# Editing an antibody against the ribonuclease P protein component, one mutant at a time

The target is the ribonuclease P protein component from Thermodesulfobacteriota, and the binder is an antibody Fv, with each chain numbered sequentially as shown.

Target: MNRQTLRPWERIRNSADFTRCFKAGKRKRLPGLTVVYAPNSRGYRRIGLSVGRRIGPAVKRNRVKRILREIFRRNKTIFPDGYDFVFVPREDFLEIKWEEHIRHLRDAFYSS

Starting binder: VH: QVQLKQSGPGLVAPSQSLSITCTVSGFSIKNYVFSWVRQPPGKGLEWLGVIFVLETTYYNSALKSRLTISKDNSKSQVFLKMNSLQSEDTARYYCASGRAKISPGSYWGQGTSVTVSA VL: DVLMTQSPLSLPVSLGDQASISCRSSQSLEDDDGNNNLEWYLQKPGQSPKLLIYKVSNRFSGVPNRFSGSGSGTDFTLKISRVEAEDLGVYYCFQYLGSSGTFGGGTKLEIK

In silico complex, binder last:
């Protein structure tokens, strides 16, 4: 099973789905990262990214986006199926190591 | 073997609160979606609400102000609380479990008969 | 809110007859993935409801093939090709599009 791919349909792309998550979703505030999450109608997990200009120039924002997609893609079992997850990184996101972000996400969302 | 075992009061005074516990065995509740459904005597089924894996809840819009659904994964329990009961809330209350959206699905409790005495 | 209308309310039959039960919704039950969010449940006398059909036409495990579901959009049908005594009870359609579910009013299948 290739659990480490990120298919196009696993990405939240339309603005209505982002708006639904921000209006009705629950929030988990983690070091360097806020995660907004809500059930979806699709039965599988999806990722959305909300990377603001506060992060920095486009190169830095694109790096943050790539890191977040990689974290999600390689750690899908942390994130329950049937939910949309919108990642909202904060200015200190890159100051925190990847394994620490993963540990915080696992503590928040993983059910074993 | 999966079982949804329900417990709670059989008689409730008007304007009091109802609390029903659904205790689950045979699978880990953290991976399933749970619904509550009721059925007044001689009448049809009415969907009350749902709790998702990460505890997001949706409720029947007509009853939303009186309903709370919650769960405790460590105790394998799902809870229904309903406030301000009236005689029309007399019904058999079911918990049910599935894996898809807001659907009650394939696993049902035996139901809890609740009578609101006038 | 989505309204669900079942017909008939009572369906008297002889054993071995074909039975047909209609369910109509006030709006389309088709989701963004193209699936119609319609289920059928059977409640036998003195029992909890049981899932019979999901996604319009998919029989749940252990459901005999004499049961078939069809339809799309707003119009759905459950057929029983040869009614047996164990099929008697009340049939409910259920819509699960979005965040609020609705049962139909029920159709009682009974011996005439």
């Amino acid at each position: 099973m290739n659990r480490q791919t990120l298919r196009p349909w696993e990405r939240i792309r339309n603005s209505a789905d982002f708006t639904r998550c921000f209006k009705a979703g629950k929030r988990k505030r983690l070091p360097g990262l806020t995660v907004v999450y809500a059930p979806n109608s699709r039965g599988y997990r999806r990722i959305g990214l909300s990377v603001g200009r506060r992060i920095g120039p486009a190169v830095k924002r694109n790096r943050v986006k790539r890191i977040l997609r990689e974290i999600f893609r390689r750690n899908k079992t942390i994130f329950p199926d049937g939910y949309d997850f919108v990642f909202v990184p904060r200015e200190d996101f890159l100051e925190i190591k990847w394994e620490e972000h993963i540990r915080h996400l696992r503590d928040a969302f993983y059910s074993s | 073997q999966v079982q949804l075992k329900q417990s709670g009061p059989g008689l409730v005074a008007p304007s009091q609160s109802l609390s029903i516990t659904c205790t689950v065995s045979g699978f880990s509740i953290k991976n399933y979606v749970f619904s509550w459904v009721r059925q007044p005597p001689g009448k049809g089924l009415e969907w009350l609400g749902v709790i998702f894996v990460l505890e997001t809840t949706y409720y029947n819009s007509a009853l939303k102000s009186r309903l709370t659904i919650s769960k405790d994964n460590s105790k394998s329990q799902v809870f229904l609380k309903m406030n301000s009961l009236q005689s029309e809330d007399t019904a058999r209350y079911y918990c049910a479990s599935g894996r898809a959206k807001i659907s009650p699905g394939s696993y049902w409790g035996q139901g809890t008969s609740v009578t609101v005495s006038a | 809110d989505v309204l669900m209308t079942q017909s008939p309310l009572s369906l008297p039959v002889s054993l071995g007859d074909q039975a047909s039960i209609s369910c109509r919704s006030s709006q389309s039950l088709e989701d963004d993935d193209g699936n119609n969010n319609l289920e059928w449940y059977l409640q036998k006398p003195g029992q909890s409801p049981k899932l019979l059909i999901y996604k319009v036409s998919n029989r749940f495990s252990g459901v005999p093939n004499r049961f078939s579901g069809s339809g799309s959009g707003t119009d759905f049908t459950l057929k029983i090709s040869r009614v047996e005594a164990e099929d008697l009870g009340v049939y409910y359609c259920f819509q699960y599009l979005g965040s609020s579910g609705t049962f139909g009013g029920g159709t009682k299948l009974e011996i005439k």

Every structure and every verdict below comes from computation; no binding was measured.

## 1. Heavy-chain K30S and V53W

The first mutant changed K to S at position 30 and V to W at position 53, both in the heavy chain. In the starting design, K30 lay against target residues S111 and S112 and hydrogen-bonded to the backbone of S112. V53 packed on the target's P80.

According to the prediction, the pair of mutations makes the binder far worse at holding the target, so the starting design remained the running best. The model could not place this mutant reliably, so its contacts cannot be compared. Serine is too short to reach as far as lysine, and tryptophan is much bulkier than valine. Either change might have hurt, and the trial does not separate them.

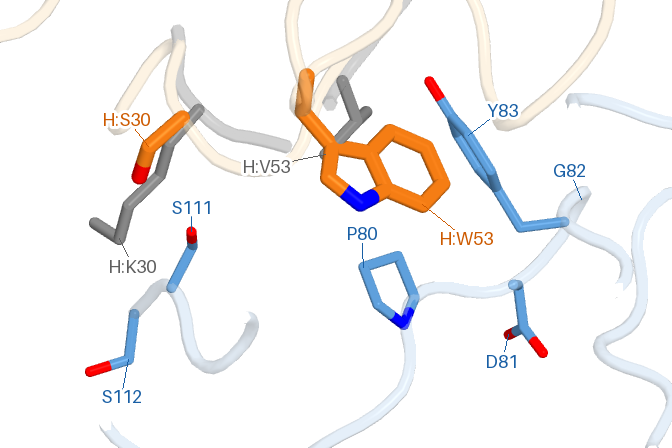
K to S at position 30 and V to W at position 53 of the heavy chain, with target residues P80, D81, G82, Y83, S111 and S112; the old side chains are gray, the new ones orange and the target's blue. Here and below, any dashes link polar atoms that lie close in one sampled model; the text counts only contacts that most of the models share.

## 2. Heavy-chain T56Y and K101S, light-chain D33V

This mutant combined T to Y at heavy-chain position 56, K to S at heavy-chain position 101 and D to V at light-chain position 33. T56 packed on the target's P39 and Y83 and hydrogen-bonded to Y83 through both its backbone and its side chain. K101 hydrogen-bonded to the backbone of S41, and D33 formed a salt bridge with R42.

It seems that the triple variant binds the target far less strongly than the running best, and it was set aside. Again there was no trustworthy pose to inspect. Two of the mutations removed a charge and the third put a large ring in place of a small side chain, but the blame cannot be divided among them.

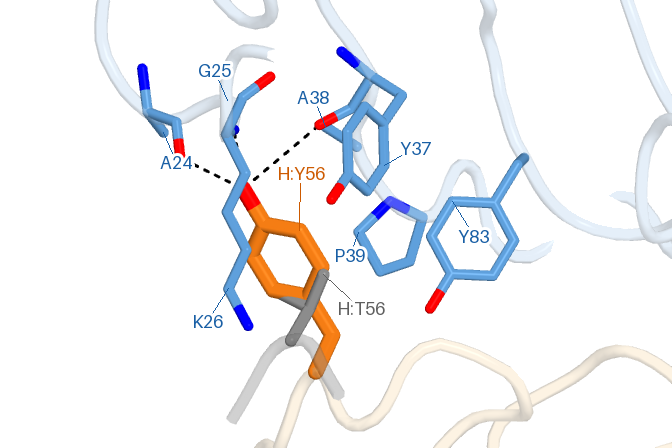
T to Y at heavy-chain position 56, beside target residues A24, G25, K26, Y37, A38, P39 and Y83.

## 3. Light-chain D33L

Here a single mutation, D to L at light-chain position 33, replaced the acidic residue that formed a salt bridge with the target's R42.

By the model's reckoning, the D33L variant is a stronger binder than the running best, and it took over that role. The new leucine packed on R42 instead of pairing with its charge. Since the neighboring light-chain D32 still bridged R42, the arginine probably kept a charged partner while gaining a nonpolar one.

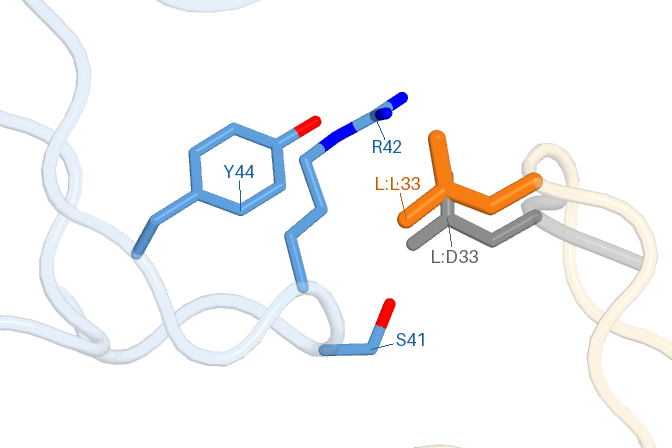
D to L at light-chain position 33, with target residues S41, R42 and Y44.

## 4. Heavy-chain K101R

The next mutant changed K to R at heavy-chain position 101. In the running best, K101 packed on the target's S41.

Carrying K101R, the binder is predicted to bind like the running best, which therefore stayed in place. The arginine made no steady contact with the target. Lysine and arginine are both long and positively charged, which may be why the swap mattered so little here.

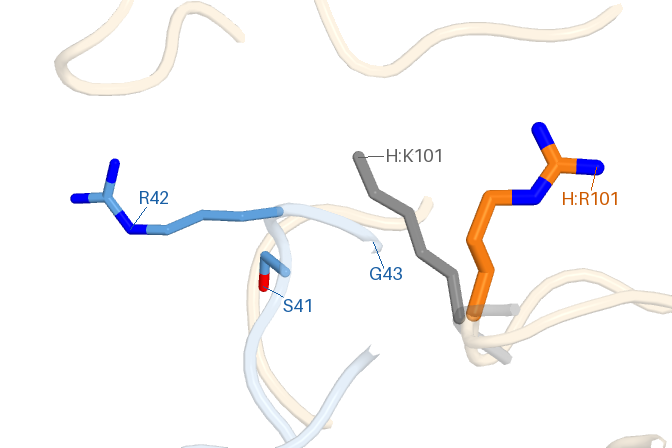
K to R at heavy-chain position 101, near target residues S41, R42 and G43.

## 5. Light-chain D31E

This mutant changed D to E at light-chain position 31, a residue with no steady contact in the running best.

The prediction for D31E: it weakens affinity for the target. The mutation was not kept. The glutamate did gain a hydrogen bond to S41, but light-chain L33 lost its packing on R42. Glutamate has the same charge as aspartate and a longer side chain, so the extra length may have disturbed the neighboring contact.

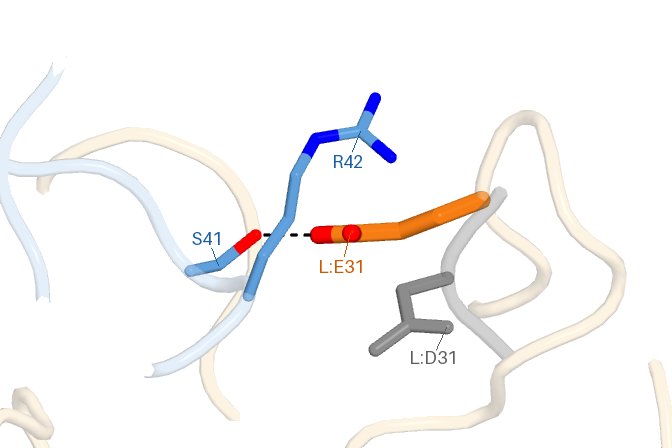
D to E at light-chain position 31, with target residues S41 and R42.

## 6. Heavy-chain K30H, T56V and K101Q

Three heavy-chain mutations came together: K to H at position 30, T to V at position 56 and K to Q at position 101. K30 packed on the target's S111 and K101 on S41, while T56 packed on P39 and Y83 and hydrogen-bonded to Y83 through both backbone and side chain.

The predicted interface score for this triple mutant against the target is far worse than that of the running best, which was retained. Several contacts were new: H30 bonded to the backbone of S111, Q101 bonded to D81, and A100 packed on G43 and D81. V56 packed on K26, P39 and Y83 but lost both hydrogen bonds to Y83. Valine's side chain cannot form such bonds, which may be part of the cost, though the other two mutations could also have contributed.

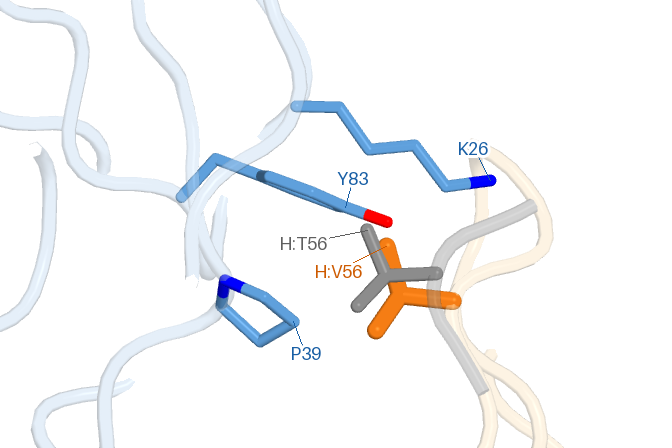
T to V at heavy-chain position 56, against target residues K26, P39 and Y83.

## 7. Light-chain D32E and L33D

This mutant changed D to E at position 32 and L to D at position 33 of the light chain, the second restoring the starting residue. D32 bridged the target's R42 while sitting near D17, which is also negatively charged. L33 packed on R42.

According to the prediction, the two mutations make the binder worse at holding the target, and neither was carried forward. Yet E32 kept the contacts of D32, and D33 packed on R42, bridged it and hydrogen-bonded to Y44. The contacts listed do not explain the loss.

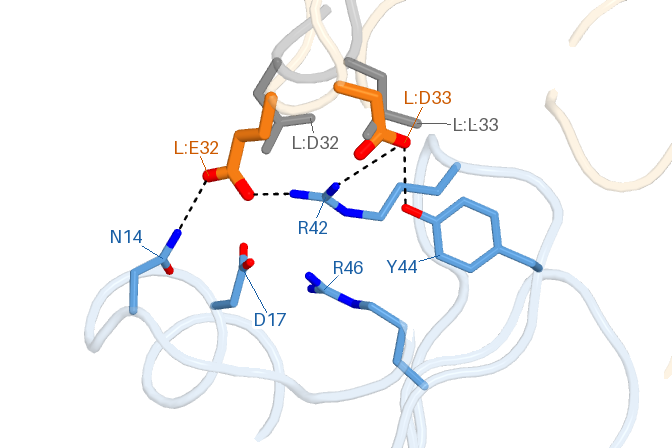
D to E at position 32 and L to D at position 33 of the light chain, with target residues N14, D17, R42, Y44 and R46.

## 8. Heavy-chain N31H, light-chain L33D

Here N to H at heavy-chain position 31 was joined by L to D at light-chain position 33. N31 only grazed the target's S111, and L33 packed on R42.

It seems that this double variant binds the target less strongly than the running best, so it was dropped. H31 now packed on S111, and D33 regained the salt bridge with R42 in place of leucine's packing. That exchange at position 33 may have been unfavorable, in keeping with the earlier gain from D33L, but the histidine's effect is not isolated.

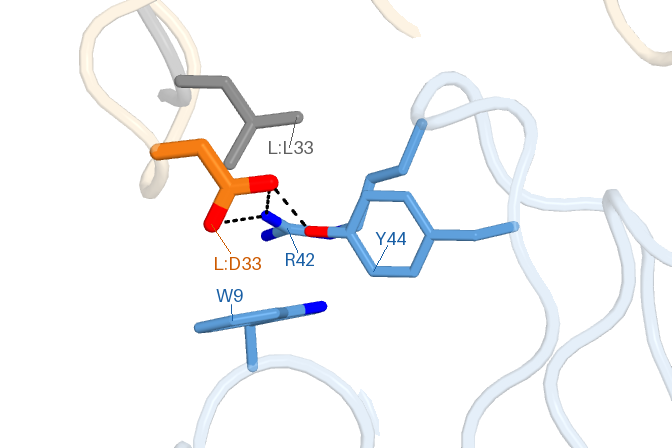
L to D at light-chain position 33, with target residues W9, R42 and Y44.

## 9. Heavy-chain Y58H, light-chain D32E and L33F

This mutant changed Y to H at heavy-chain position 58, D to E at light-chain position 32 and L to F at light-chain position 33. Y58 packed on the target's P39, D32 bridged R42, and L33 packed on R42.

By the model's reckoning, the triple variant is a much weaker binder than the running best, which held its place. No dependable pose was available, so there are no new contacts to read and no sound way to pick out the damaging mutation.

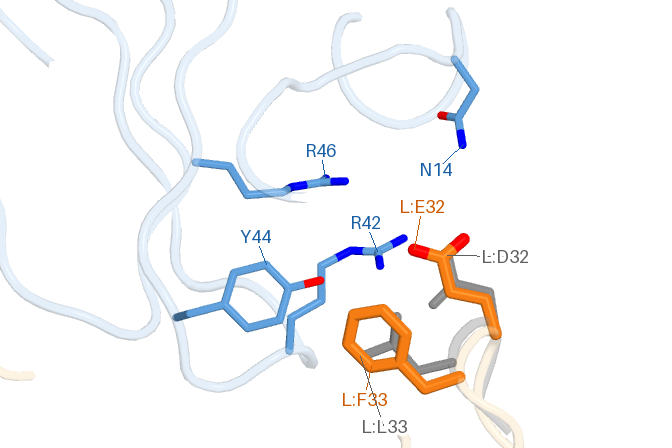
L to F at position 33 and D to E at position 32 of the light chain, laid onto the earlier design's pose with target residues N14, R42, Y44 and R46.

## 10. Heavy-chain F52W, light-chain L33D

Two mutations were paired: F to W at heavy-chain position 52 and L to D at light-chain position 33. F52 packed on the target's P39 and Y83, and L33 packed on R42.

Carrying both mutations, the binder is predicted to bind better than the running best, and it became the new one. W52 packed on the same two residues, while D33 bridged both R13 and R42. The pose also shifted: heavy-chain A100 packed on G43, heavy-chain K101 bridged D81, and light-chain D32 hydrogen-bonded to N14. The added pairing of opposite charges probably helped, but the trial cannot say how much either mutation contributed.

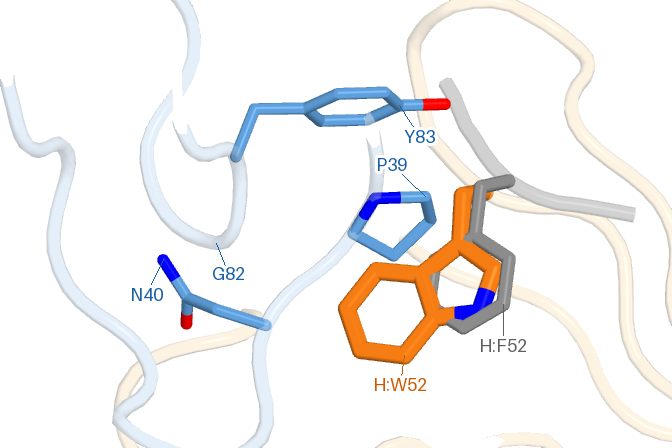
F to W at heavy-chain position 52, with target residues P39, N40, G82 and Y83.

## 11. Heavy-chain E55G and K101R, light-chain D32S

This mutant changed E to G at heavy-chain position 55, K to R at heavy-chain position 101 and D to S at light-chain position 32. E55 made a backbone hydrogen bond to the target's K26. K101 bridged and packed on D81 and shared a backbone-to-backbone hydrogen bond with G43. D32 hydrogen-bonded to N14, near D17.

The prediction for this trio: it greatly weakens affinity for the target. The running best was unchanged. The modelled pose was too uncertain to interpret. Losing the negative charge at position 32, close to the target's arginines, is one plausible cost among several.

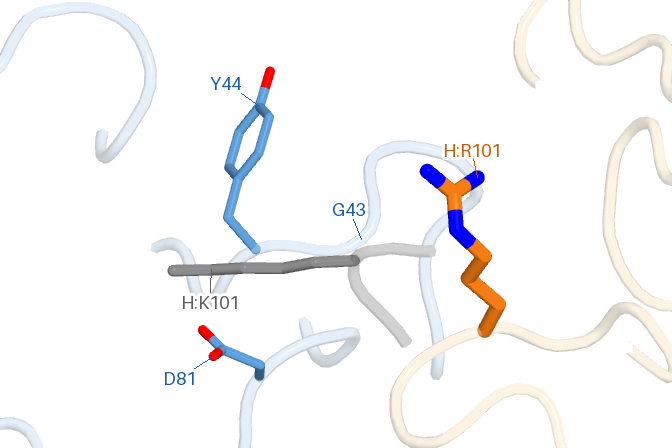
K to R at heavy-chain position 101, laid onto the earlier design's pose with target residues G43, Y44 and D81.

## 12. Heavy-chain T56N and K101R, light-chain L97I

T to N at heavy-chain position 56 and K to R at heavy-chain position 101 came with L to I at light-chain position 97. T56 packed on the target's P39 and hydrogen-bonded to Y83 through backbone and side chain. K101 bridged D81 and bonded to G43, and L97 had no steady contact.

The predicted interface score for this mutant against the target is far worse than that of the running best, so none of the three was kept. N56 still bonded to Y83, and also to the backbone of Y37, but its own backbone bond to Y83 was gone. The pose shifted: R101 bonded to the backbone of S41 rather than bridging D81, and light-chain D33 lost its bridge to R13. Fewer charge pairs may account for some of the loss.

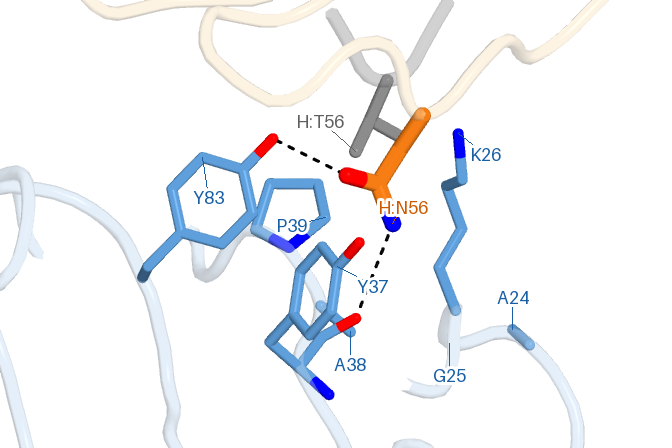
T to N at heavy-chain position 56, with target residues A24, G25, K26, Y37, A38, P39 and Y83.

## 13. Heavy-chain Y58Q, K101R and G105R

Three heavy-chain mutations were made: Y to Q at position 58, K to R at position 101 and G to R at position 105. Y58 packed on the target's P39, K101 bridged D81 and bonded to G43, and G105 had no steady contact.

According to the prediction, this trio makes the binder better at holding the target, and it became the running best. R101 kept the salt bridge with D81 and packed on Y44 as well, despite lying near the like-charged R45. Q58 hardly met P39, and R105 touched nothing steadily. The arginine's contacts at position 101 may have helped, but the contacts do not settle which mutation mattered.

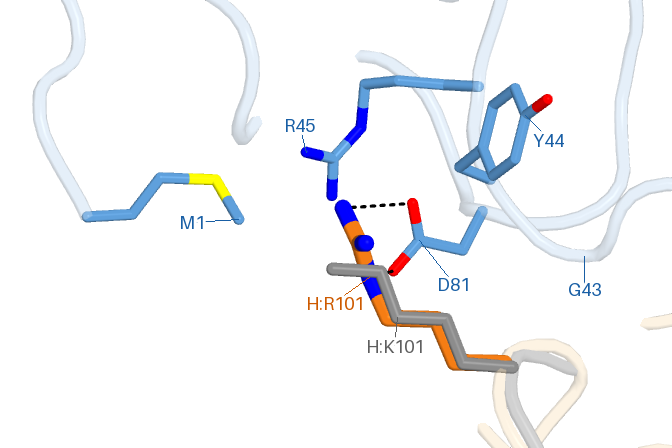
K to R at heavy-chain position 101, with target residues M1, G43, Y44, R45 and D81.

## 14. Heavy-chain W52I

A single mutation changed W to I at heavy-chain position 52, where the tryptophan packed on the target's P39 and Y83.

It seems that the W52I variant binds the target far less strongly than the running best, and it was rejected. The model gave no confident placement for the isoleucine. Isoleucine is smaller and has no aromatic ring, so it probably could not replace tryptophan's packing.

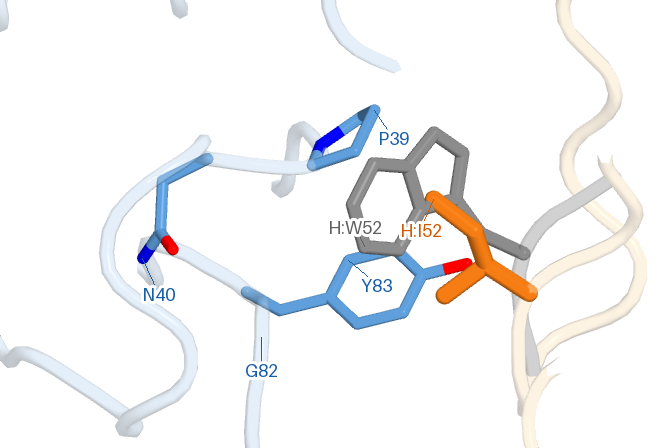
W to I at heavy-chain position 52, with target residues P39, N40, G82 and Y83.

## The best design and what this target wants

The overall best was the mutant from trial 13. It differs from the start by F52W, Y58Q, K101R and G105R in the heavy chain, and is predicted to bind far better.

Final binder: VH: QVQLKQSGPGLVAPSQSLSITCTVSGFSIKNYVFSWVRQPPGKGLEWLGVIWVLETTQYNSALKSRLTISKDNSKSQVFLKMNSLQSEDTARYYCASGRARISPRSYWGQGTSVTVSA VL: DVLMTQSPLSLPVSLGDQASISCRSSQSLEDDDGNNNLEWYLQKPGQSPKLLIYKVSNRFSGVPNRFSGSGSGTDFTLKISRVEAEDLGVYYCFQYLGSSGTFGGGTKLEIK

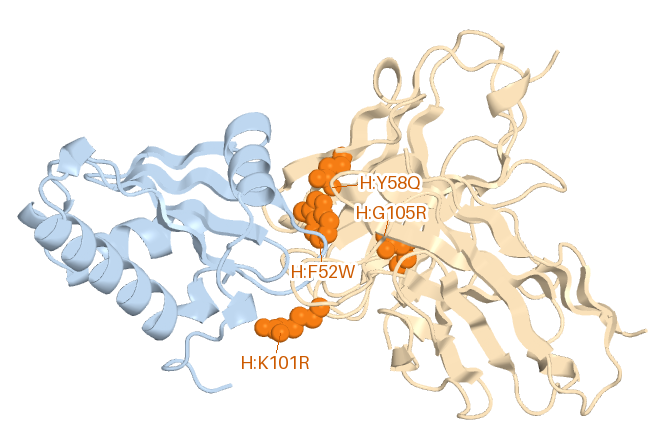
The whole final complex, with the target in pale blue, the binder in pale orange and the side chains that differ from the start as orange spheres.

The predictions favor a nonpolar heavy-chain patch facing the target's P39, P80 and Y83. Position 52 wants a large aromatic: isoleucine alone was very costly there, while tryptophan's edge over phenylalanine was never tested separately. L54, never mutated, packs on Y37, P80, Y83, F85 and F109. T56 is best left alone, since mutants with tyrosine, valine or asparagine there all fell far behind, though always in company.

Facing the target's R13 and R42, the light chain wants acidic side chains at positions 31 to 33. Keep aspartate at 31, where the longer glutamate did worse by itself. Keep it at 32 too, though more tentatively, because glutamate and serine were tried only in combinations. Position 33 depends on context: leucine beat aspartate in the starting design, yet aspartate returned alongside W52 in a better one.

At heavy-chain position 101, a long, positive side chain suits the target's D81. Arginine matched lysine when tested alone, and mutants with serine or glutamine did far worse, again with other changes present. Position 58 tolerated glutamine in the best design, so its packing on P39 seems dispensable. What to avoid, then, is losing the aromatic at 52, disturbing T56, or lengthening the aspartate at light-chain position 31.